Editing a nanobody against an archaeal prolyl isomerase

The target is a peptidyl-prolyl cis-trans isomerase from Candidatus Pacearchaeota: MAETVKKNDFIEINFTGKIKDGKIFDTTVKEMAEKEKLESQHKFEPFRLCVGQEMIISGVDSSFIGKKANEEYNIEVSPEKGFGKRNPNMMKIVSLNYFKQQNIMPQPGMYFNINNVLARIASVSGGRVILDFNNPLSGKNLVYDIKIRKLIMDVKEKAEILTEYFLGLPEDKFKIELNEKNISVSMETEMNEKLKKVLKEKIKEILNFDVVFEIEKSKREEK

The starting nanobody is: QVQLVESGGGLVQAGGSLRLSCAASGRYSIILIMGWFRQAPGKERDIVAAILYGEGSTYYADSVKGRFTISRDNAKNTVYLQMNSLKPEDTAVYYCNADTFNPRTGRFSQSWGQGTQVTVSS

The predicted pose of the binder on its target:
Amino acid sequence: MAETVKKNDFIEINFTGKIKDGKIFDTTVKEMAEKEKLESQHKFEPFRLCVGQEMIISGVDSSFIGKKANEEYNIEVSPEKGFGKRNPNMMKIVSLNYFKQQNIMPQPGMYFNINNVLARIASVSGGRVILDFNNPLSGKNLVYDIKIRKLIMDVKEKAEILTEYFLGLPEDKFKIELNEKNISVSMETEMNEKLKKVLKEKIKEILNFDVVFEIEKSKREEK
Amino acid sequence: QVQLVESGGGLVQAGGSLRLSCAASGRYSIILIMGWFRQAPGKERDIVAAILYGEGSTYYADSVKGRFTISRDNAKNTVYLQMNSLKPEDTAVYYCNADTFNPRTGRFSQSWGQGTQVTVSS
């Protein structure tokens, strides 16, 4: 029998998250998405993550501790451990003229990027538009159904999970190679030095490997 | 964390048309807004058009209104910019942009494509 899940273990999970007494907002399970008519912008697949690294909201992340492979369970997550409490100071009033000058008819529920900050229209009344800069799931109690499918033991797979998360690159945009104490991360594009430093530190802390970054030649090198 | 790949740029005579495409791919992120920006030499990057996911409202800069049309194909996660009645002033590198939300982490992010050149000769 596998031991219990601990911080910095790597796991593969299936889950469905919903607003309490409301609709699902995320699932790894295709059949659940189809049943609940959740539109898909990507393929549904099990989620791989490193426990305790904030790769999922804290209420779910902390729930893994002490669980075992193949364990299924249900949790309720408060706003503090979910997407946060609503902050009324993140509500702003903007003149309807701002939108009219851009030939936009604002309606509640719309999203806009304003000065590189995403906002949702909360209401439109009396020549005023109330903008909500809160996370759209903030203030909600959440319910998750979770299954821990397995613990991930392969060091290359662990490095891939960390690299994808901390560099923000999909798996087809980098390559991992292992040797005794080094992980080689090969990429097509130079990455921000801060991001590389963070990844290097995390891989050393979690996996006890040193990291070497390499730049592959552009796609043109395939010829 | 969304990858954006533009296509469809090129050289065209004034009065002509081009159709730009932007294919989005990625994991876990929900697209909230997609749009097009452009940058002419020596100028800042300016918004051209955007489409809001959900009810599908669109936005156009005054300089392109009536000539450009933004649309999307949700089945392919692809956004199009149909550019008609092109003028030399439309010459620029056109960038696809997406605003996304990751429901696993609660994070908002912006992604940009590499850009595609549109050149309109007089």

Numbering runs sequentially along each chain and follows no antibody scheme. All structures and effects here come from computational prediction, and real binding may differ.

The site has two main parts. CDR3 of the binder reaches a largely hydrophobic region formed by target F15, F25, F47, M55, I57, F83, P136 and L137, with acidic D26 among them. CDR1 and CDR2 lie against target strand residues M110 to N113 and L118. CDR1 also reaches target Q41, F47 and E164.

The first mutant is Y59->F/T105->L. Binder Y59 in CDR2 rests against target Q102 and I104, and T105 in CDR3 against M55. The pair is expected to reduce affinity, so the starting design remains the current lead. The mutant cannot be placed reliably on the target. Both edits remove a hydroxyl and leucine adds bulk, but the cause is unresolved.

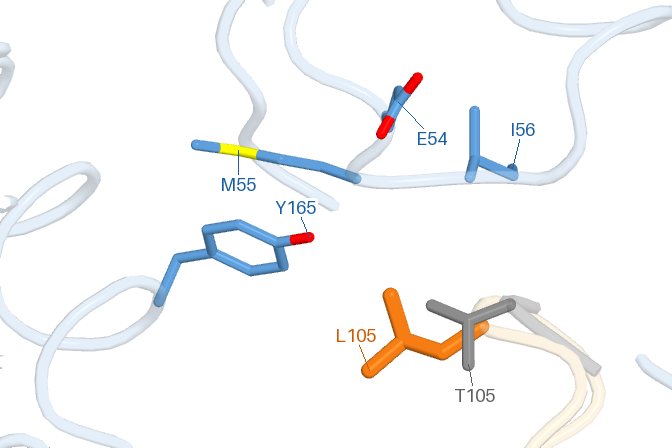
T105->L near target M55, I56 and Y165, with the old side chain gray, the new one orange and target residues blue. Dashes in these pictures mark polar contacts in a single prediction; the text goes by what most predictions agree on, which may be fewer bonds.

Y53->T/R107->M changes two peripheral binder residues: Y53 grazes target Q41, and R107 grazes Y165. Expected affinity is about the same, and the current lead stays. Neither replacement holds a steady contact, which suggests that the original side chains contribute little.

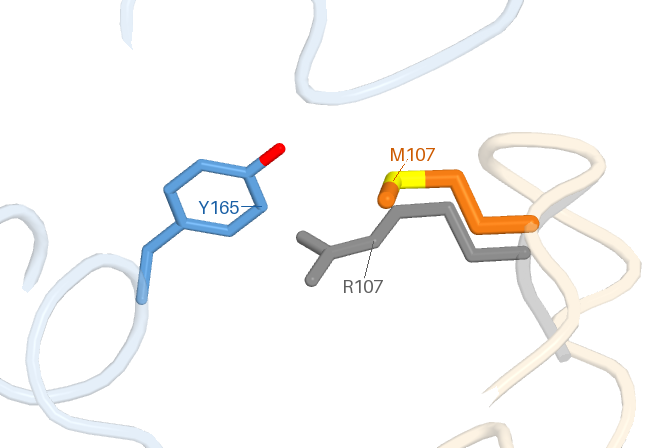
R107->M beside target Y165.

In I30->D/R107->K, binder I30 of CDR1 starts out just brushing target F25 and Q41, and R107 brushing Y165. Again no real change in affinity is expected, and the edits are set aside. D30 lies lightly against target S40, Q41 and H42, and K107 stays near Y165. Binder Y53 settles onto target Q41, while binder F101 leaves F83. Positions 30 and 107 are probably exposed enough to accept varied chemistry.

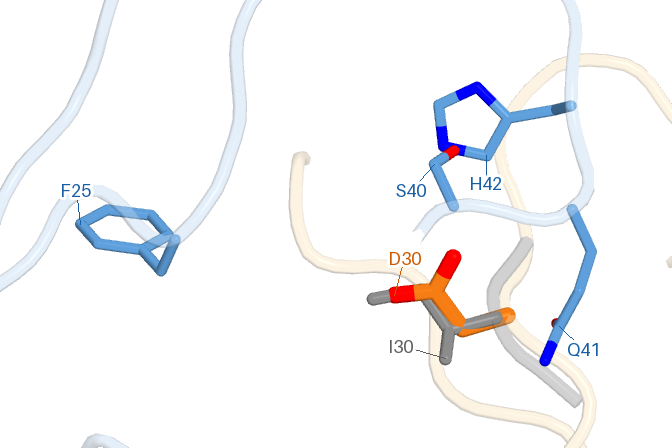
I30->D with target F25, S40, Q41 and H42.

Next is Y28->R/R104->H. Binder Y28 sits on target F47. Binder R104 lies against target F15, D26 and F47, forms a salt bridge with D26, and makes a backbone-to-backbone hydrogen bond with I57. This mutant is expected to reduce affinity sharply and is dropped. No dependable binding pose emerges. Histidine is shorter than arginine and mostly neutral, so it probably cannot replace the salt bridge, though losing the ring at 28 may also matter.

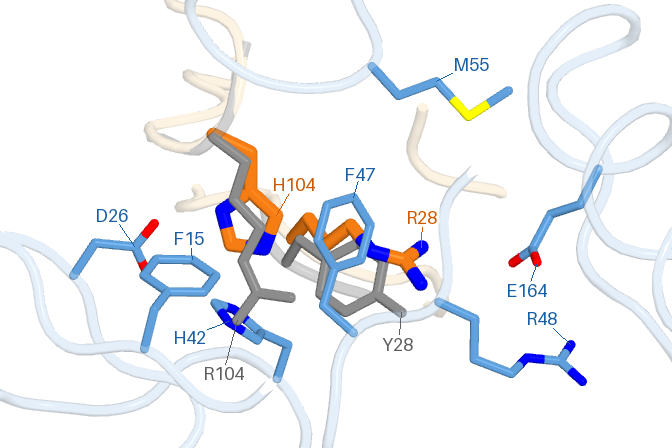
R104->H/Y28->R among target F15, D26, H42, F47 and E164.

I33->Y/L52->D alters the face that meets the target strands. Binder I33 touches target Y111, F112 and L118, and binder L52 touches M110, Y111 and F112. Together the edits are expected to enhance affinity, and the mutant becomes the current lead. Y33 keeps its predecessor's partners and adds target N113. D52 gives up F112 but hydrogen bonds to the backbone of target Y111. Binder S57 now meets target M110, while binder F108 leaves L118. A broader ring and a polar partner for the strand backbone plausibly both help, though this mutant cannot separate them.

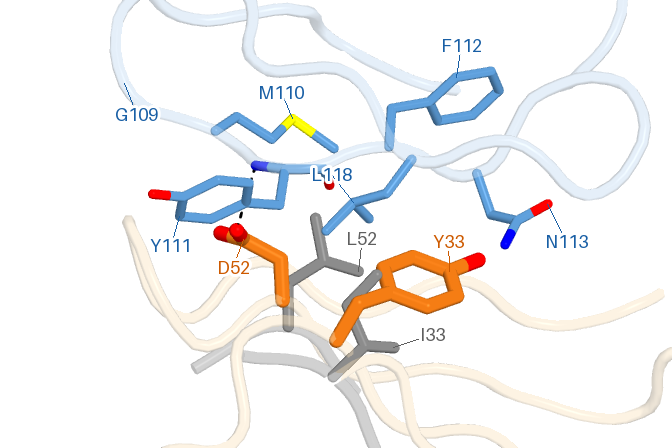
I33->Y/L52->D against target M110, Y111, F112, N113 and L118.

On that lead comes S29->L/G106->P. Binder S29 only skims target Q41 and H42, and the backbone of binder G106 hydrogen bonds to target N135. A large reduction in affinity is expected, so neither edit is kept. L29 remains peripheral, while P106 presses on target F83 without the hydrogen bond. Other contacts rearrange: binder L32 trades target L118 for P136, and binder Y33 loses F112 and N113. Proline has no backbone NH and restricts the loop, making it the likelier culprit.

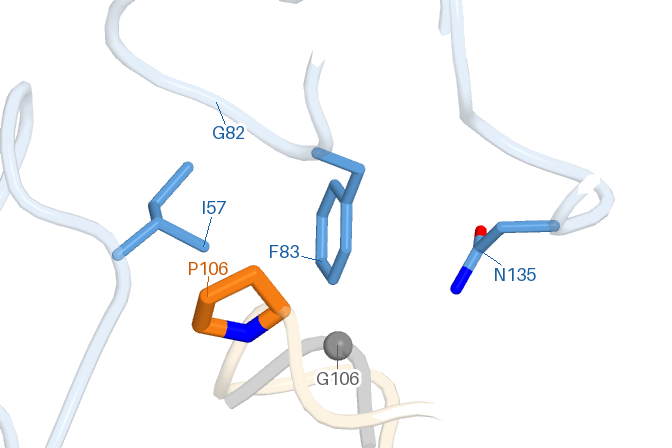
G106->P near target I57, G82, F83 and N135.

G54->D/G106->L replaces two binder glycines. G54 in CDR2 makes faint contact with target G109 and Y111, and G106 has its bond to N135. The mutant is expected to reduce affinity greatly and is discarded. Its position on the target is uncertain. Leucine retains a backbone NH, so position 106 may simply lack room for a side chain, although D54 could share the blame.

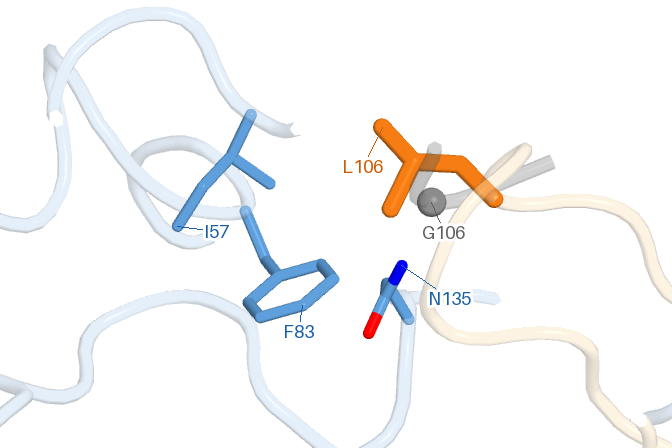
G106->L near target I57, F83 and N135.

With Y28->L/S29->V, the edits fall in CDR1, where binder Y28 leans on target F47 and S29 lies at the margin by Q41 and H42. Expected affinity falls, leaving the current lead in place. L28 still reaches F47, V29 stays marginal, and binder E55 loses target M110. An aromatic ring may suit F47 better than leucine does, or the branched valine may strain the loop.

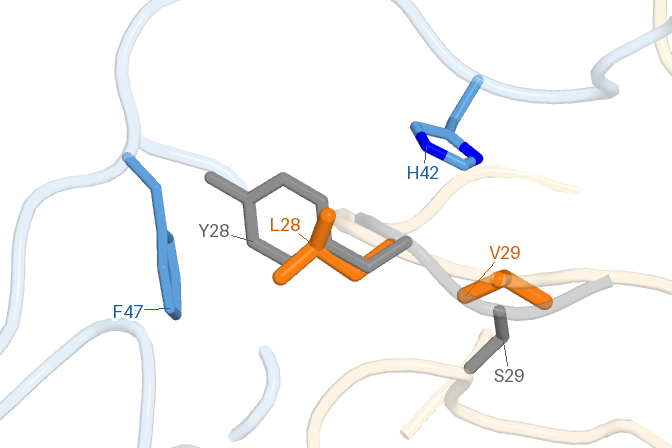
Y28->L/S29->V beside target H42 and F47.

D99->H is a single edit in CDR3, where the binder aspartate hydrogen bonds to target N113 and touches L118. It is expected to enhance affinity and joins the current lead. H99 keeps L118 but forms no bond to N113. Binder P103 picks up target F25, and binder Y33 lets go of F112. The contacts do not clearly explain the gain. Possibly a mostly neutral ring costs less to bury beside leucine than a carboxylate does.

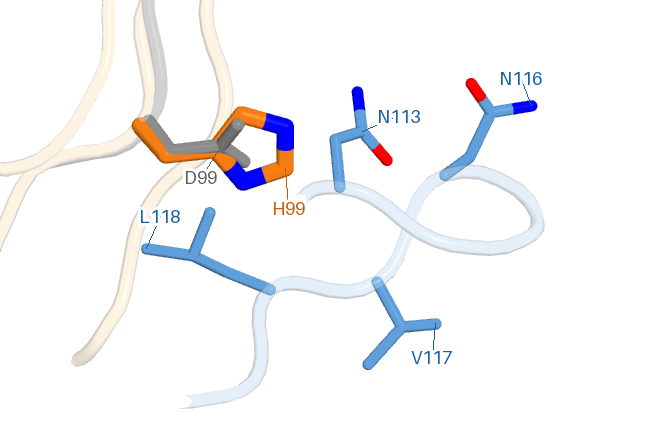
D99->H with target N113, N116, V117 and L118.

The next mutant is E55->W/P103->N. Binder E55 lies on target G109 and M110, and binder P103 on F25 and D26. These edits are expected to reduce affinity and are not carried forward. Yet W55 adds target Q107 and a hydrogen bond to the P108 backbone, and N103 bonds to the backbone of target F25 while staying on D26. Binder N77 stops packing against target Q41. The new contacts do not account for the result, but losing proline may loosen the loop that presents binder R104.

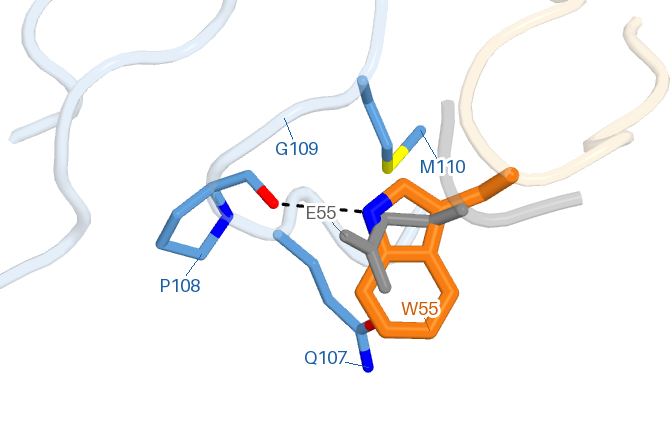
E55->W by target Q107, P108, G109 and M110.

F101->Y/Q110->T edits CDR3 at two points. Binder F101 nestles against target F83, N135, P136 and L137, while binder Q110 hardly reaches N116. Affinity is expected to hold roughly level, and the current lead is retained. Y101 gains a hydrogen bond to N135 but loses F83 and L137, and T110 remains on the fringe. Binder H99 gains target N113 as binder P103 leaves F25. The polar gain may roughly offset the lost hydrophobic contact.

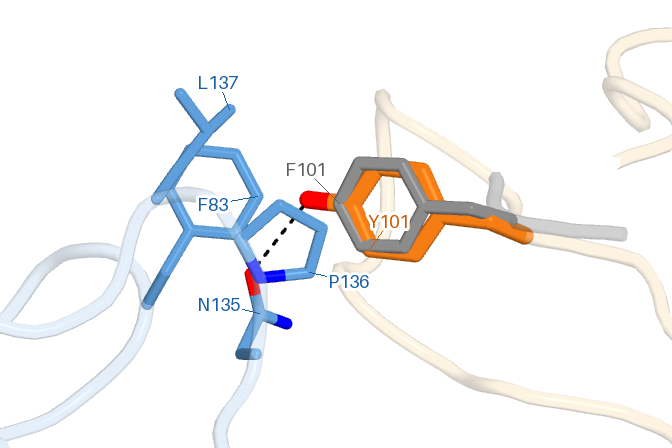
F101->Y with target F83, N135, P136 and L137.

In I31->V/G54->D, binder I31 begins against target Q41, and G54 at the edge of G109 and Y111. The expected effect is reduced affinity, so the edits are dropped. Neither new residue keeps a steady contact. Binder Y33 gains target Y111 and F112, but binder L32 loses Y111, and binder D52 loses both M110 and its backbone hydrogen bond. A second aspartate so near D52 may disturb CDR2, and the shorter valine may add to the loss.

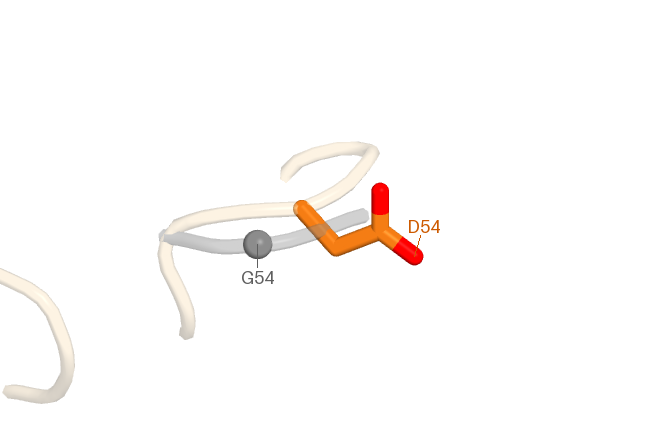
G54->D, with the old binder laid onto the new pose and no target residue close enough to draw.

R104->D reverses the charge of the binder residue that pairs with target D26 and lies against F15 and F47. It is expected to reduce affinity severely and is rejected. The prediction finds no convincing pose. This edit isolates position 104: aspartate would face another acid, and it lacks arginine's long stem for contact with the aromatic rings.

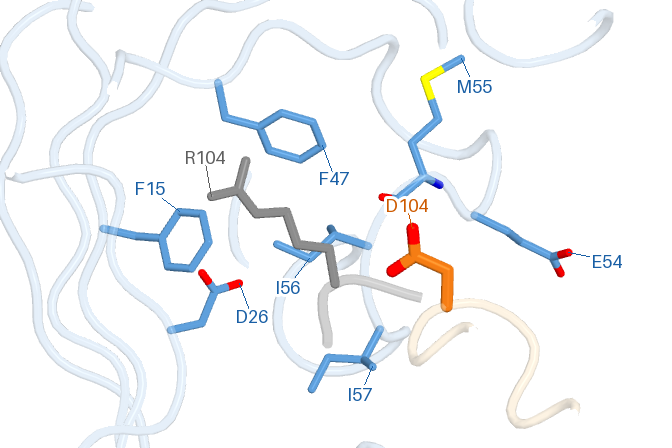
R104->D laid onto the earlier design's pose, near target F15, D26, F47, M55 and I57.

F108->L/Q110->N shortens two CDR3 side chains. Binder F108 rests on target N135 and P136, and binder Q110 just reaches N116. Enhanced affinity is expected, making this mutant the current lead. L108 keeps only P136, while N110 hydrogen bonds to both the backbone and the side chain of target N116. The shorter amide seems better placed and is the more visible explanation, though leucine may also fit more comfortably.

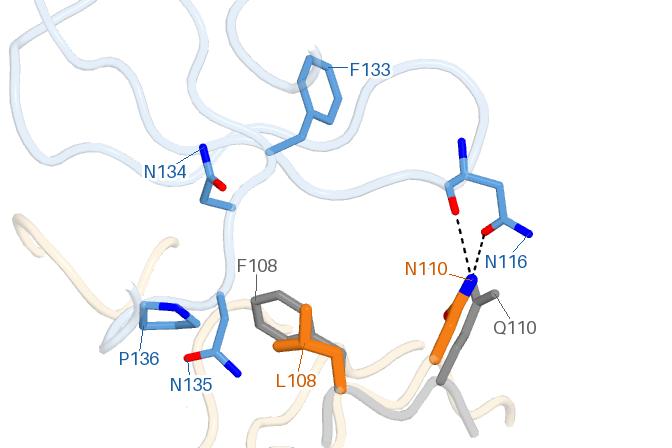
F108->L/Q110->N near target N116, N135 and P136.

D52->L/Y59->E returns to CDR2. Binder D52 touches target M110 and Y111 and bonds to the Y111 backbone, and binder Y59 sits on I104. This pair is expected to reduce affinity, and the current lead stands. L52 keeps only its packing on Y111, E59 scarcely meets I104, and binder S57 loses target M110. Leucine's side chain cannot hydrogen bond and glutamate is a poor partner for isoleucine, so either edit could be responsible.

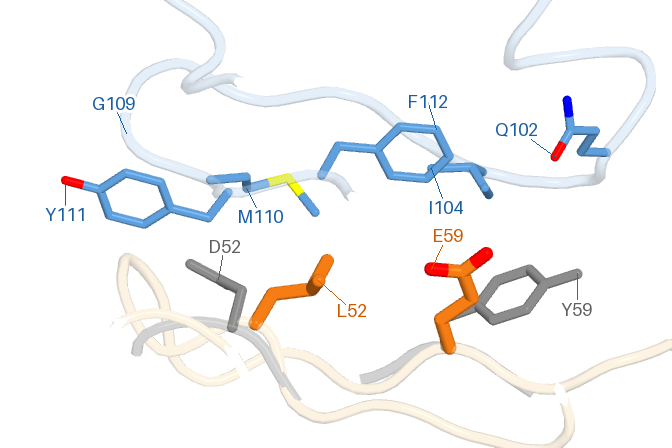
D52->L/Y59->E with target I104, M110, Y111 and F112.

Y33->Q replaces the binder ring that now covers target N113 and L118. Affinity is expected to drop, so tyrosine stays. The pose shifts, with Q33 lying on target Y111 and bonding to its backbone, and binder Y59 reaching M105 and Q107. Binder L32 loses target L118, and binder D52 loses M110 and its own bond to Y111. The ring probably helps hold this face in register.

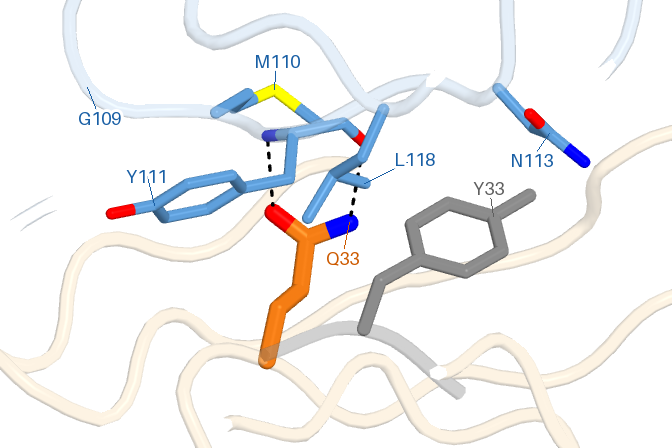
Y33->Q with target M110, Y111, N113 and L118.

R104->D is then tried on the current lead, which now includes L108 and N110. The binder arginine still has its salt bridge to target D26 and its contacts with F15, F47 and I57. Once more a steep reduction in affinity is expected, and the edit is not kept. No trustworthy pose results, suggesting that gains elsewhere in CDR3 cannot make up for an acid here.

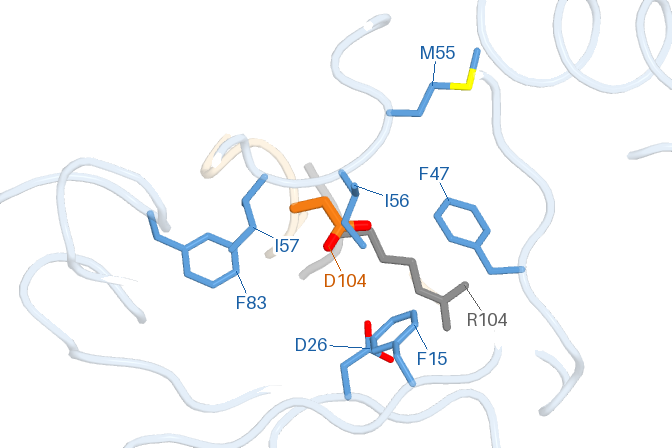
R104->D laid onto the earlier design's pose, near target F15, D26, F47, I57 and F83.

The best design overall carries I33->Y/L52->D/D99->H/F108->L/Q110->N. It has a confidently modelled interface and is expected to enhance affinity greatly over the start. Its sequence is: QVQLVESGGGLVQAGGSLRLSCAASGRYSIILYMGWFRQAPGKERDIVAAIDYGEGSTYYADSVKGRFTISRDNAKNTVYLQMNSLKPEDTAVYYCNAHTFNPRTGRLSNSWGQGTQVTVSS

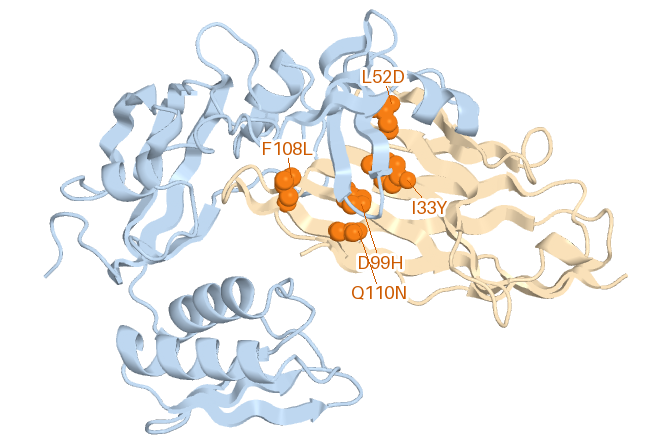
The whole final complex, with the target pale blue, the binder pale orange and the side chains that differ from the start as orange spheres.

For this target, the predictions favor a long, positive side chain at binder 104, with arginine pairing with target D26 beside F15 and F47. An acid there is the clearest thing to avoid. Along the target strands they favor tyrosine at binder 33 over N113 and L118, and histidine rather than aspartate at 99. With less certainty, because the edits came in pairs, they favor short polar side chains that reach target backbone: aspartate at 52 for Y111, and asparagine at 110 for N116, accompanied by leucine at 108 on P136.

Phenylalanine and tyrosine both appear acceptable at binder 101, and positions 30, 53 and 107 look tolerant. Paired edits argue for keeping the binder's glycines at 54 and 106, its tyrosines at 28 and 59, and P103 and T105 in the loop around R104. Extra contacts alone do not ensure a predicted gain, especially when they come at the cost of residues that shape a loop.